# Case study: a nanobody against a Planctomycetota HTH luxR-type domain-containing protein

Target, an HTH luxR-type domain-containing protein from a Planctomycetota bacterium: MSQSPIDLTVSQNEIRLTPPRAVLLNKRQWSYLKKRYHMTPREIQIAQLVCQGLANEEIAKRLKIKNGTVKTHVRNLYRKLWVHNKISMLLRFVEDTNGLLDKSAV

Starting nanobody (numbered sequentially, as is the target): EVQLQASGGGLVQAGGSLRLSCAASRSLSGIFSSGWYRQAPGKQRELVASINDRGSTNYPDSVKGRFAISRDNAENTVYLQMNSLKPEDTAVYYCNTVDSSFREFWGQGTQVTVSS

This is the structural model for those sequences.
């Protein structure tokens, strides 16, 4: 009844997925994180691209470096942040910078 | 103005230990993070230990298990305990402190030389 033998029914539309366009962290938050974790300039570049949703291969293309080099920087970031994956890296960043935006005096 | 004083370097045989100290010349309003860096001739300065305001520490693989960073907030002093020293640990060691206002301070280097 829900499935036709003619199969003219689209059971699933092809969904075009685009990367999120939101900016996760601002310049002040990046400066804070750099100082908190002693990140190198290259590690900051890579962390910013991770926060834009790029995979390692895309980061390597963007920065014109080898994929193995990106993996090394990501491993260093994981070590500095005490995380084991990119989702946890982003969560650590949000957790650490949350208080910077709470400047409301009571 | 705050100045950091790094001390405790010297000559030591491989397998030996040294303890570096980094003291602030005046009381800091707070230590946001501190780190020890080293630079060998012809090489880039590299982080070898860090500690932040939550007490979280970090070390690169080359020194993990051999180096330990600690701090004494009452004395505004940061320490680096270096054990099982190797000739490749030979470098000038620098301390760094970022205060609660996010101002960065560097100490003078202290030479560490590890002989075989």
């Amino acid at each position: 009844m829900s499935q036709s033998p003619i199969d003219l029914t689209v059971s699933q539309n092809e969904i075009r997925l685009t990367p999120p366009r939101a900016v996760l962290l601002n310049k002040r938050q990046w400066s804070y994180l750099k100082k908190r974790y002693h990140m190198t300039p290259r590690e900051i570049q890579i962390a910013q691209l991770v926060c834009q949703g790029l995979a390692n291969e895309e980061i390597a293309k963007r920065l014109k470096i080898k994929n193995g080099t990106v993996k090394t920087h990501v491993r260093n970031l994981y070590r500095k942040l005490w995380v084991h994956n990119k989702i946890s890296m982003l969560l650590r960043f949000v957790e650490d910078t949350n208080g910077l935006l709470d400047k409301s005096a009571v | 103005e705050v100045q950091l004083q790094a001390s405790g370097g010297g000559l030591v045989q491989a397998g030996g230990s040294l303890r570096l100290s980094c003291a602030a010349s005046r009381s800091l309003s707070g230590i946001f993070s501190s780190g020890w860096y080293r630079q060998a001739p012809g090489k880039q300065r590299e982080l070898v230990a860090s500690i932040n305001d939550r007490g979280s520490t970090n070390y690169p693989d080359s020194v993990k298990g051999r180096f330990a960073i600690s701090r004494d907030n009452a004395e505004n002093t940061v320490y680096l305990q270096m054990n099982s020293l190797k000739p490749e640990d030979t470098a000038v060691y620098y301390c760094n402190t970022v205060d609660s206002s996010f101002r960065e301070f560097w100490g003078q280097g202290t030479q560490v030389t590890v002989s075989s």

All structures and binding outcomes described here were computed, and none is an experimental finding.

## Round 1: F32Y and T57S

With F32Y and T57S, computed binding fell far below that of the starting design. Phe32 in the binder's CDR1 had rested against target Tyr32, Lys35 and Arg36, while Thr57 in CDR2 had hydrogen-bonded through its backbone to target Trp82. Adding a hydroxyl and removing a methyl are modest changes, but the variant could not be placed reliably, leaving the loss unexplained.

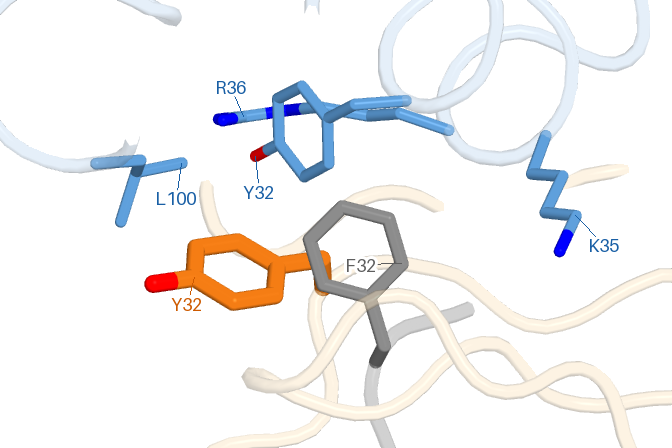
F32Y near target Tyr32, Lys35, Arg36 and Leu100, with the old side chain gray, the new one orange and target residues blue. The close-ups each come from a single predicted structure, whose polar contacts are dashed; the text counts only contacts that most of the models share.

## Round 2: S34K and S56D

S34K and S56D came out far behind in the prediction. The binder's Ser34 (CDR1) had grazed target His38, and its Ser56 (CDR2) had hydrogen-bonded to target Trp82. Both small, neutral side chains became charged, and with no dependable model of the complex, their effects could not be separated.

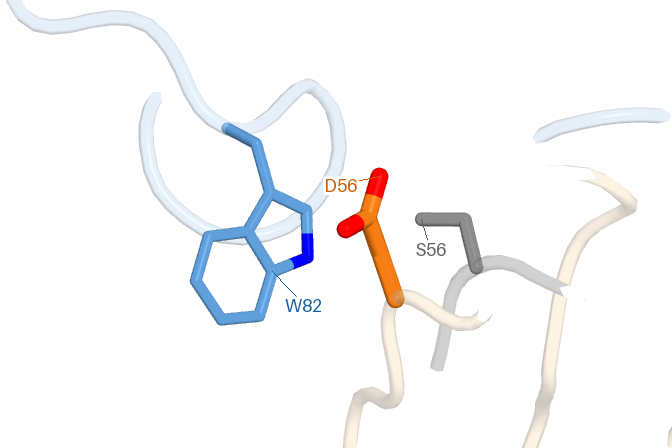
S56D beside target Trp82.

## Round 3: S33N and N96Q

Computed binding went down with S33N and N96Q. Binder Ser33 in CDR1 had hydrogen-bonded to the backbone of target Lys35, and binder Asn96 in CDR3 had brushed target His38. Both replacements were polar but longer, which may have disturbed a close fit, although the variant's position was uncertain.

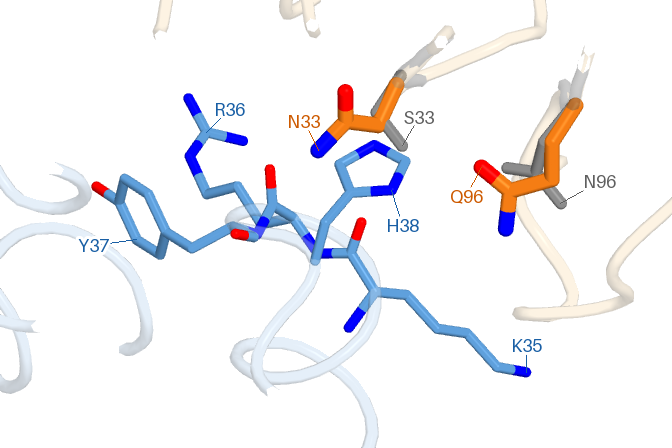
S33N and N96Q overlaid on the earlier pose, with target Lys35, Arg36, Tyr37 and His38.

## Round 4: S33R and T57I

S33R and T57I lowered computed binding sharply, and no clear binding mode emerged. Arginine put a long, positive side chain where binder Ser33 had met the backbone of target Lys35, in an already basic stretch. Isoleucine could in principle have kept the backbone bond from binder Thr57 to target Trp82, so arginine seemed the likelier cause.

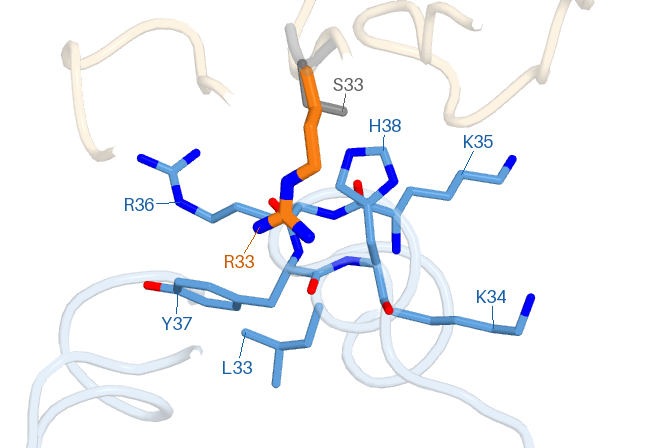
S33R overlaid on the earlier pose, with target residues Leu33 through His38.

## Round 5: Y59R and F102H

The variant carrying Y59R and F102H came out ahead in the prediction and became the running best. In CDR2, Arg59 kept the backbone hydrogen bond that Tyr59 had made to target Arg79. In CDR3, His102 preserved Phe102's contact with target Tyr32 and its backbone bond to target Lys35, but no longer reached target Leu100. Binder Asn58 also lost its bond to the backbone of target Arg79. These contacts did not explain the gain.

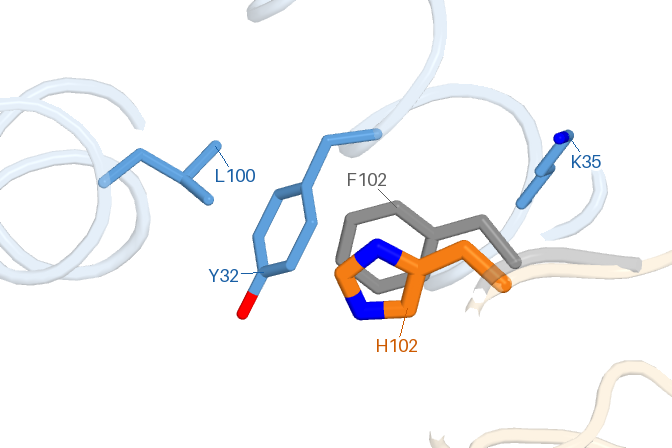
F102H with target Tyr32, Lys35 and Leu100.

## Round 6: S34L and V98Q

S34L and V98Q fell far behind the running best in the prediction. The backbone of binder Ser34 had by then been hydrogen-bonded to target His38, and Val98 in CDR3 had lain against target Lys35. Leucine may have crowded the first site, or glutamine may have been a poorer partner for the lysine's hydrocarbon stem, but no reliable structure was available to tell.

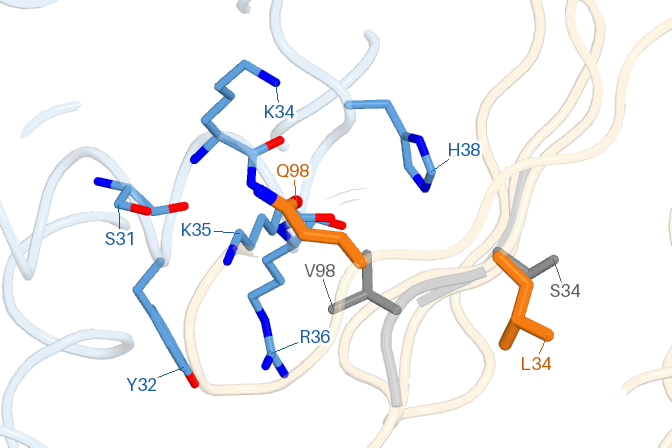
V98Q and S34L overlaid on the earlier pose, near target Lys34, Lys35, Arg36 and His38.

## Round 7: D53S and R54D

Computed binding dropped steeply after D53S and R54D in CDR2, and the model settled on no clear arrangement. Binder Asp53 had formed a salt bridge with target Arg36. Binder Arg54 had formed another with target Asp96, despite lying near target Arg36 and Arg92. Giving up both ion pairs probably outweighed any relief from that repulsion.

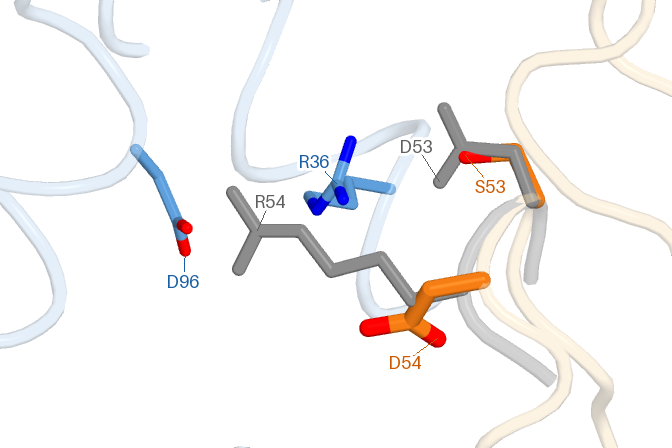
R54D and D53S overlaid on the earlier pose, with target Arg36 and Asp96.

## Round 8: R59Y and V98Y

R59Y, a reversion, and V98Y raised computed binding and were carried forward. Where binder Val98 had touched only target Lys35, Tyr98 lay against both Lys35 and His38 and hydrogen-bonded to target Lys34. Its broad ring and hydroxyl plausibly drove the gain, since the restored Tyr59 only skimmed target Arg79, without Arg59's backbone bond. The mutations were not tested apart, however.

Elsewhere, binder His102 gained contact with target Lys35, binder Ser33 eased away from target Arg36, and binder Arg54 no longer sat close to target Arg92.

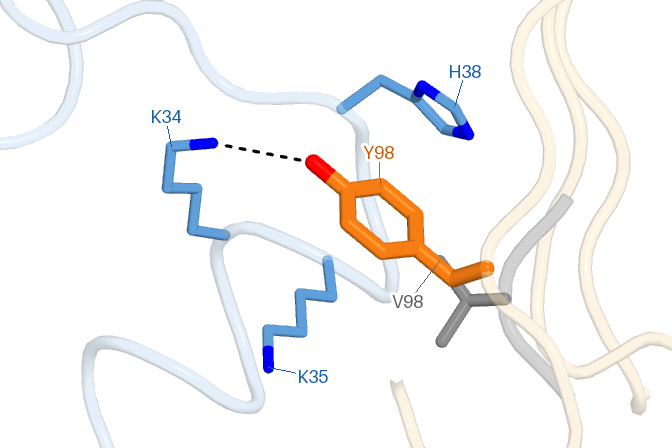
V98Y with target Lys34, Lys35 and His38.

## Round 9: S33D and Y98Q

The prediction put S33D and Y98Q far behind, without a trustworthy complex. Binder Ser33 had been hydrogen-bonded to target His38 and to the backbone of target Lys35 and Arg36, an arrangement aspartate may have been unable to copy. Glutamine also removed the binder ring that had covered target Lys35 and His38.

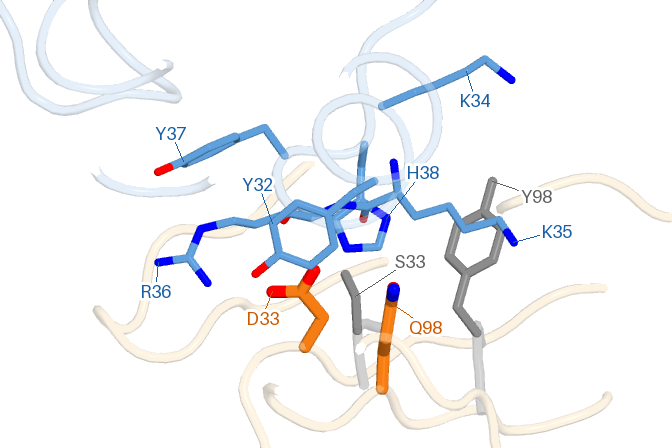
S33D and Y98Q with target Tyr32 and residues Lys34 through His38.

## Round 10: N52E and R54E

With N52E and R54E in CDR2, computed binding went down heavily. Binder Asn52 had made slight contact with target Arg36, and binder Arg54 had sat near that same positive charge. Glutamates might have complemented it, yet the variant found no convincing placement. Repulsion from target Asp96, an earlier partner of binder Arg54, was one possible reason.

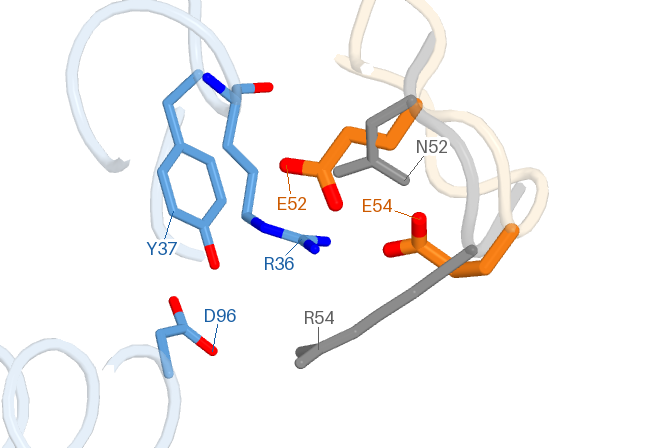
R54E and N52E overlaid on the earlier pose, with target Arg36, Tyr37 and Asp96.

## Round 11: G35N and N96H

G35N and N96H left the design far behind in the prediction. Binder Gly35 in CDR1 had just reached target His38, and binder Asn96 had rested against it. Both mutations added bulk around that histidine, so crowding was plausible, though the model was too uncertain to show it.

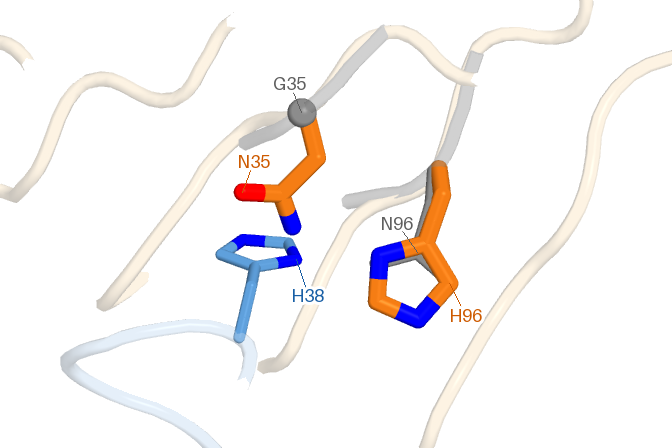
G35N and N96H overlaid on the earlier pose, with target His38.

## Round 12: S33T and Y98D

A large fall in computed binding followed S33T and Y98D, and the new contacts could not be resolved. Threonine kept the hydroxyl of binder Ser33 but added a methyl close to the target backbone. Aspartate offered a charge complementary to target Lys34 and Lys35, but gave up the aromatic surface of binder Tyr98. Either change could have spoiled the fit.

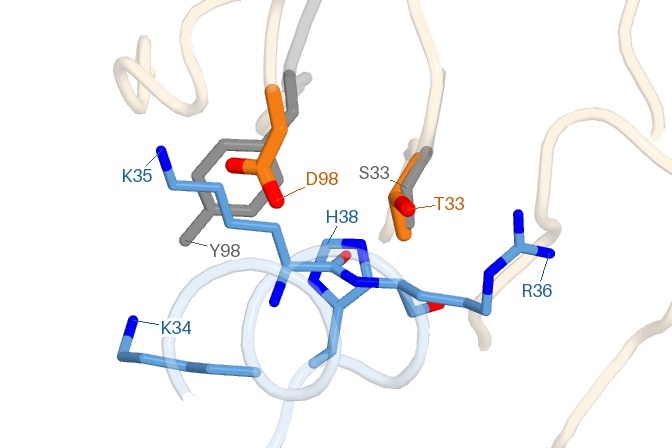
S33T and Y98D overlaid on the earlier pose, with target Lys34, Lys35, Arg36 and His38.

## Round 13: N52A and S56D

Computed binding went up with N52A and S56D, giving a new running best. Binder Ala52 nestled against target Arg36, which Asn52 had only grazed. Binder Asp56 traded Ser56's hydrogen bond to target Trp82 for a salt bridge with the same arginine, and binder Ser33 regained contact with it too.

The smaller alanine may have let the loop close around target Arg36 while aspartate matched its charge. S56D had also appeared in round 2, suggesting that the loss there arose from S34K or from the different surrounding sequence.

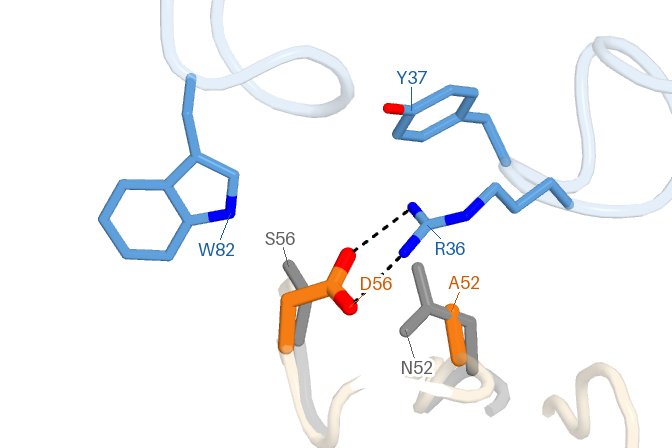
S56D and N52A with target Arg36, Tyr37 and Trp82.

## Round 14: S33N and H102D

S33N and H102D came out far behind in the prediction, with no well-defined complex. Asparagine again replaced the binder serine fitted against target Lys35, Arg36 and His38. Aspartate could have kept binder His102's backbone bond to target Lys35, but had no ring to set against target Tyr32. Both changes may have contributed.

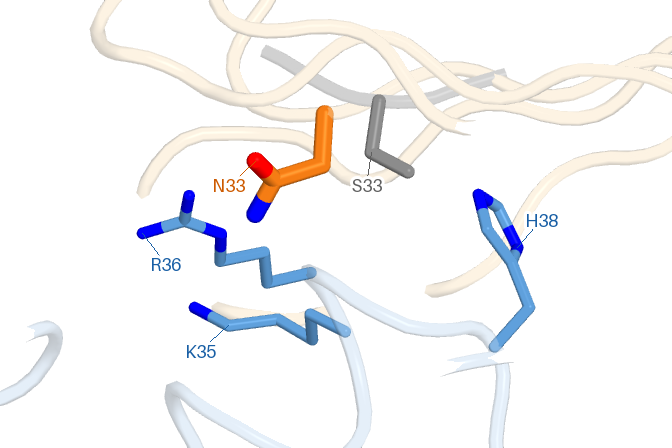
S33N with target Lys35, Arg36 and His38.

## Round 15: S33E and A52D

S33E and A52D sent computed binding far down, and the binder's placement became unclear. Both Ser33 and Ala52 of the binder had fitted against target Arg36. With binder Asp53 and Asp56 already paired to that arginine, further acids may have brought only crowding and mutual repulsion.

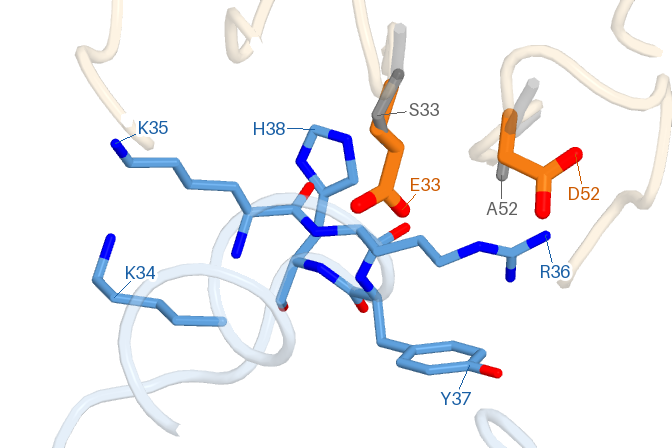
S33E and A52D overlaid on the earlier pose, with target residues Lys34 through His38.

## Round 16: S34K and Y98K

For S34K and Y98K, computed binding was far below the running best. Binder Ser34 had bonded through its backbone to target His38, and binder Tyr98 had covered target Lys35 and His38. The variant could not be positioned with confidence, but lysines facing this basic stretch would be expected to meet repulsion.

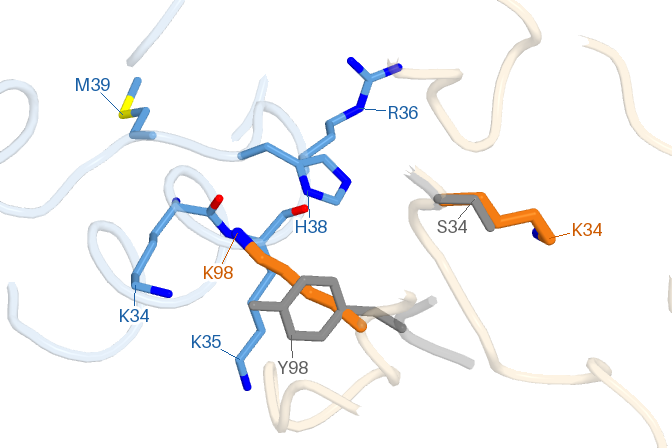
Y98K and S34K overlaid on the earlier pose, with target Lys34, Lys35, Arg36, His38 and Met39.

## The final design

The best design overall came from round 13 and carried N52A, S56D, V98Y and F102H. It came out far ahead of the start in the prediction, with a moderately confident interface.

Final nanobody: EVQLQASGGGLVQAGGSLRLSCAASRSLSGIFSSGWYRQAPGKQRELVASIADRGDTNYPDSVKGRFAISRDNAENTVYLQMNSLKPEDTAVYYCNTYDSSHREFWGQGTQVTVSS

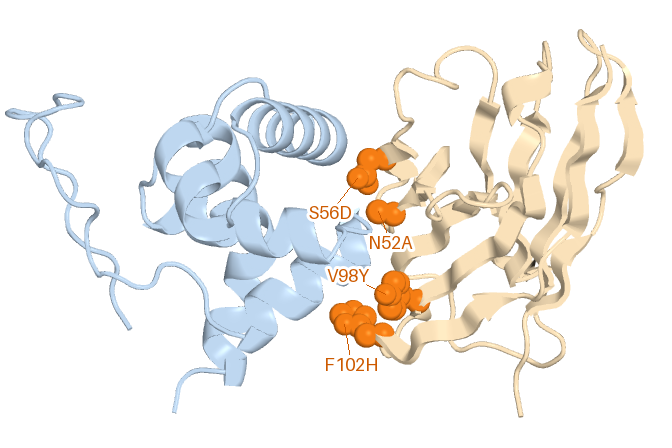
The final complex, with the target pale blue, the binder pale orange and side chains that differ from the start as orange spheres.

## What the predictions favored

The modelled interface centred on the target's helical Lys35 and Arg36 and the loop residue His38. Around Arg36, the predictions favored aspartates at binder positions 53 and 56 and a small alanine at 52. Along target Tyr32, Lys35 and His38, they favored rings: binder Phe32, Tyr98 and His102. Binder Ser33 and Ser34 supplied close hydrogen bonds, and framework Tyr37 and Leu47, with Ser50 of CDR2, helped enclose target His38.

Further out, binder Arg54 paired with target Asp96, and framework Asp61 with target Arg75. Binder Asn58 met target Arg79 and Lys80, while the backbone of binder Thr57 held target Trp82.

The predictions argued against enlarging binder positions 33 to 35 or 96, placing glutamine or a charged residue at 98, and making 52 or 54 acidic. Because mutations always came in pairs, these cautions remained inferences. On this basic surface, negative charge appeared to help only where it had room and a well-placed partner.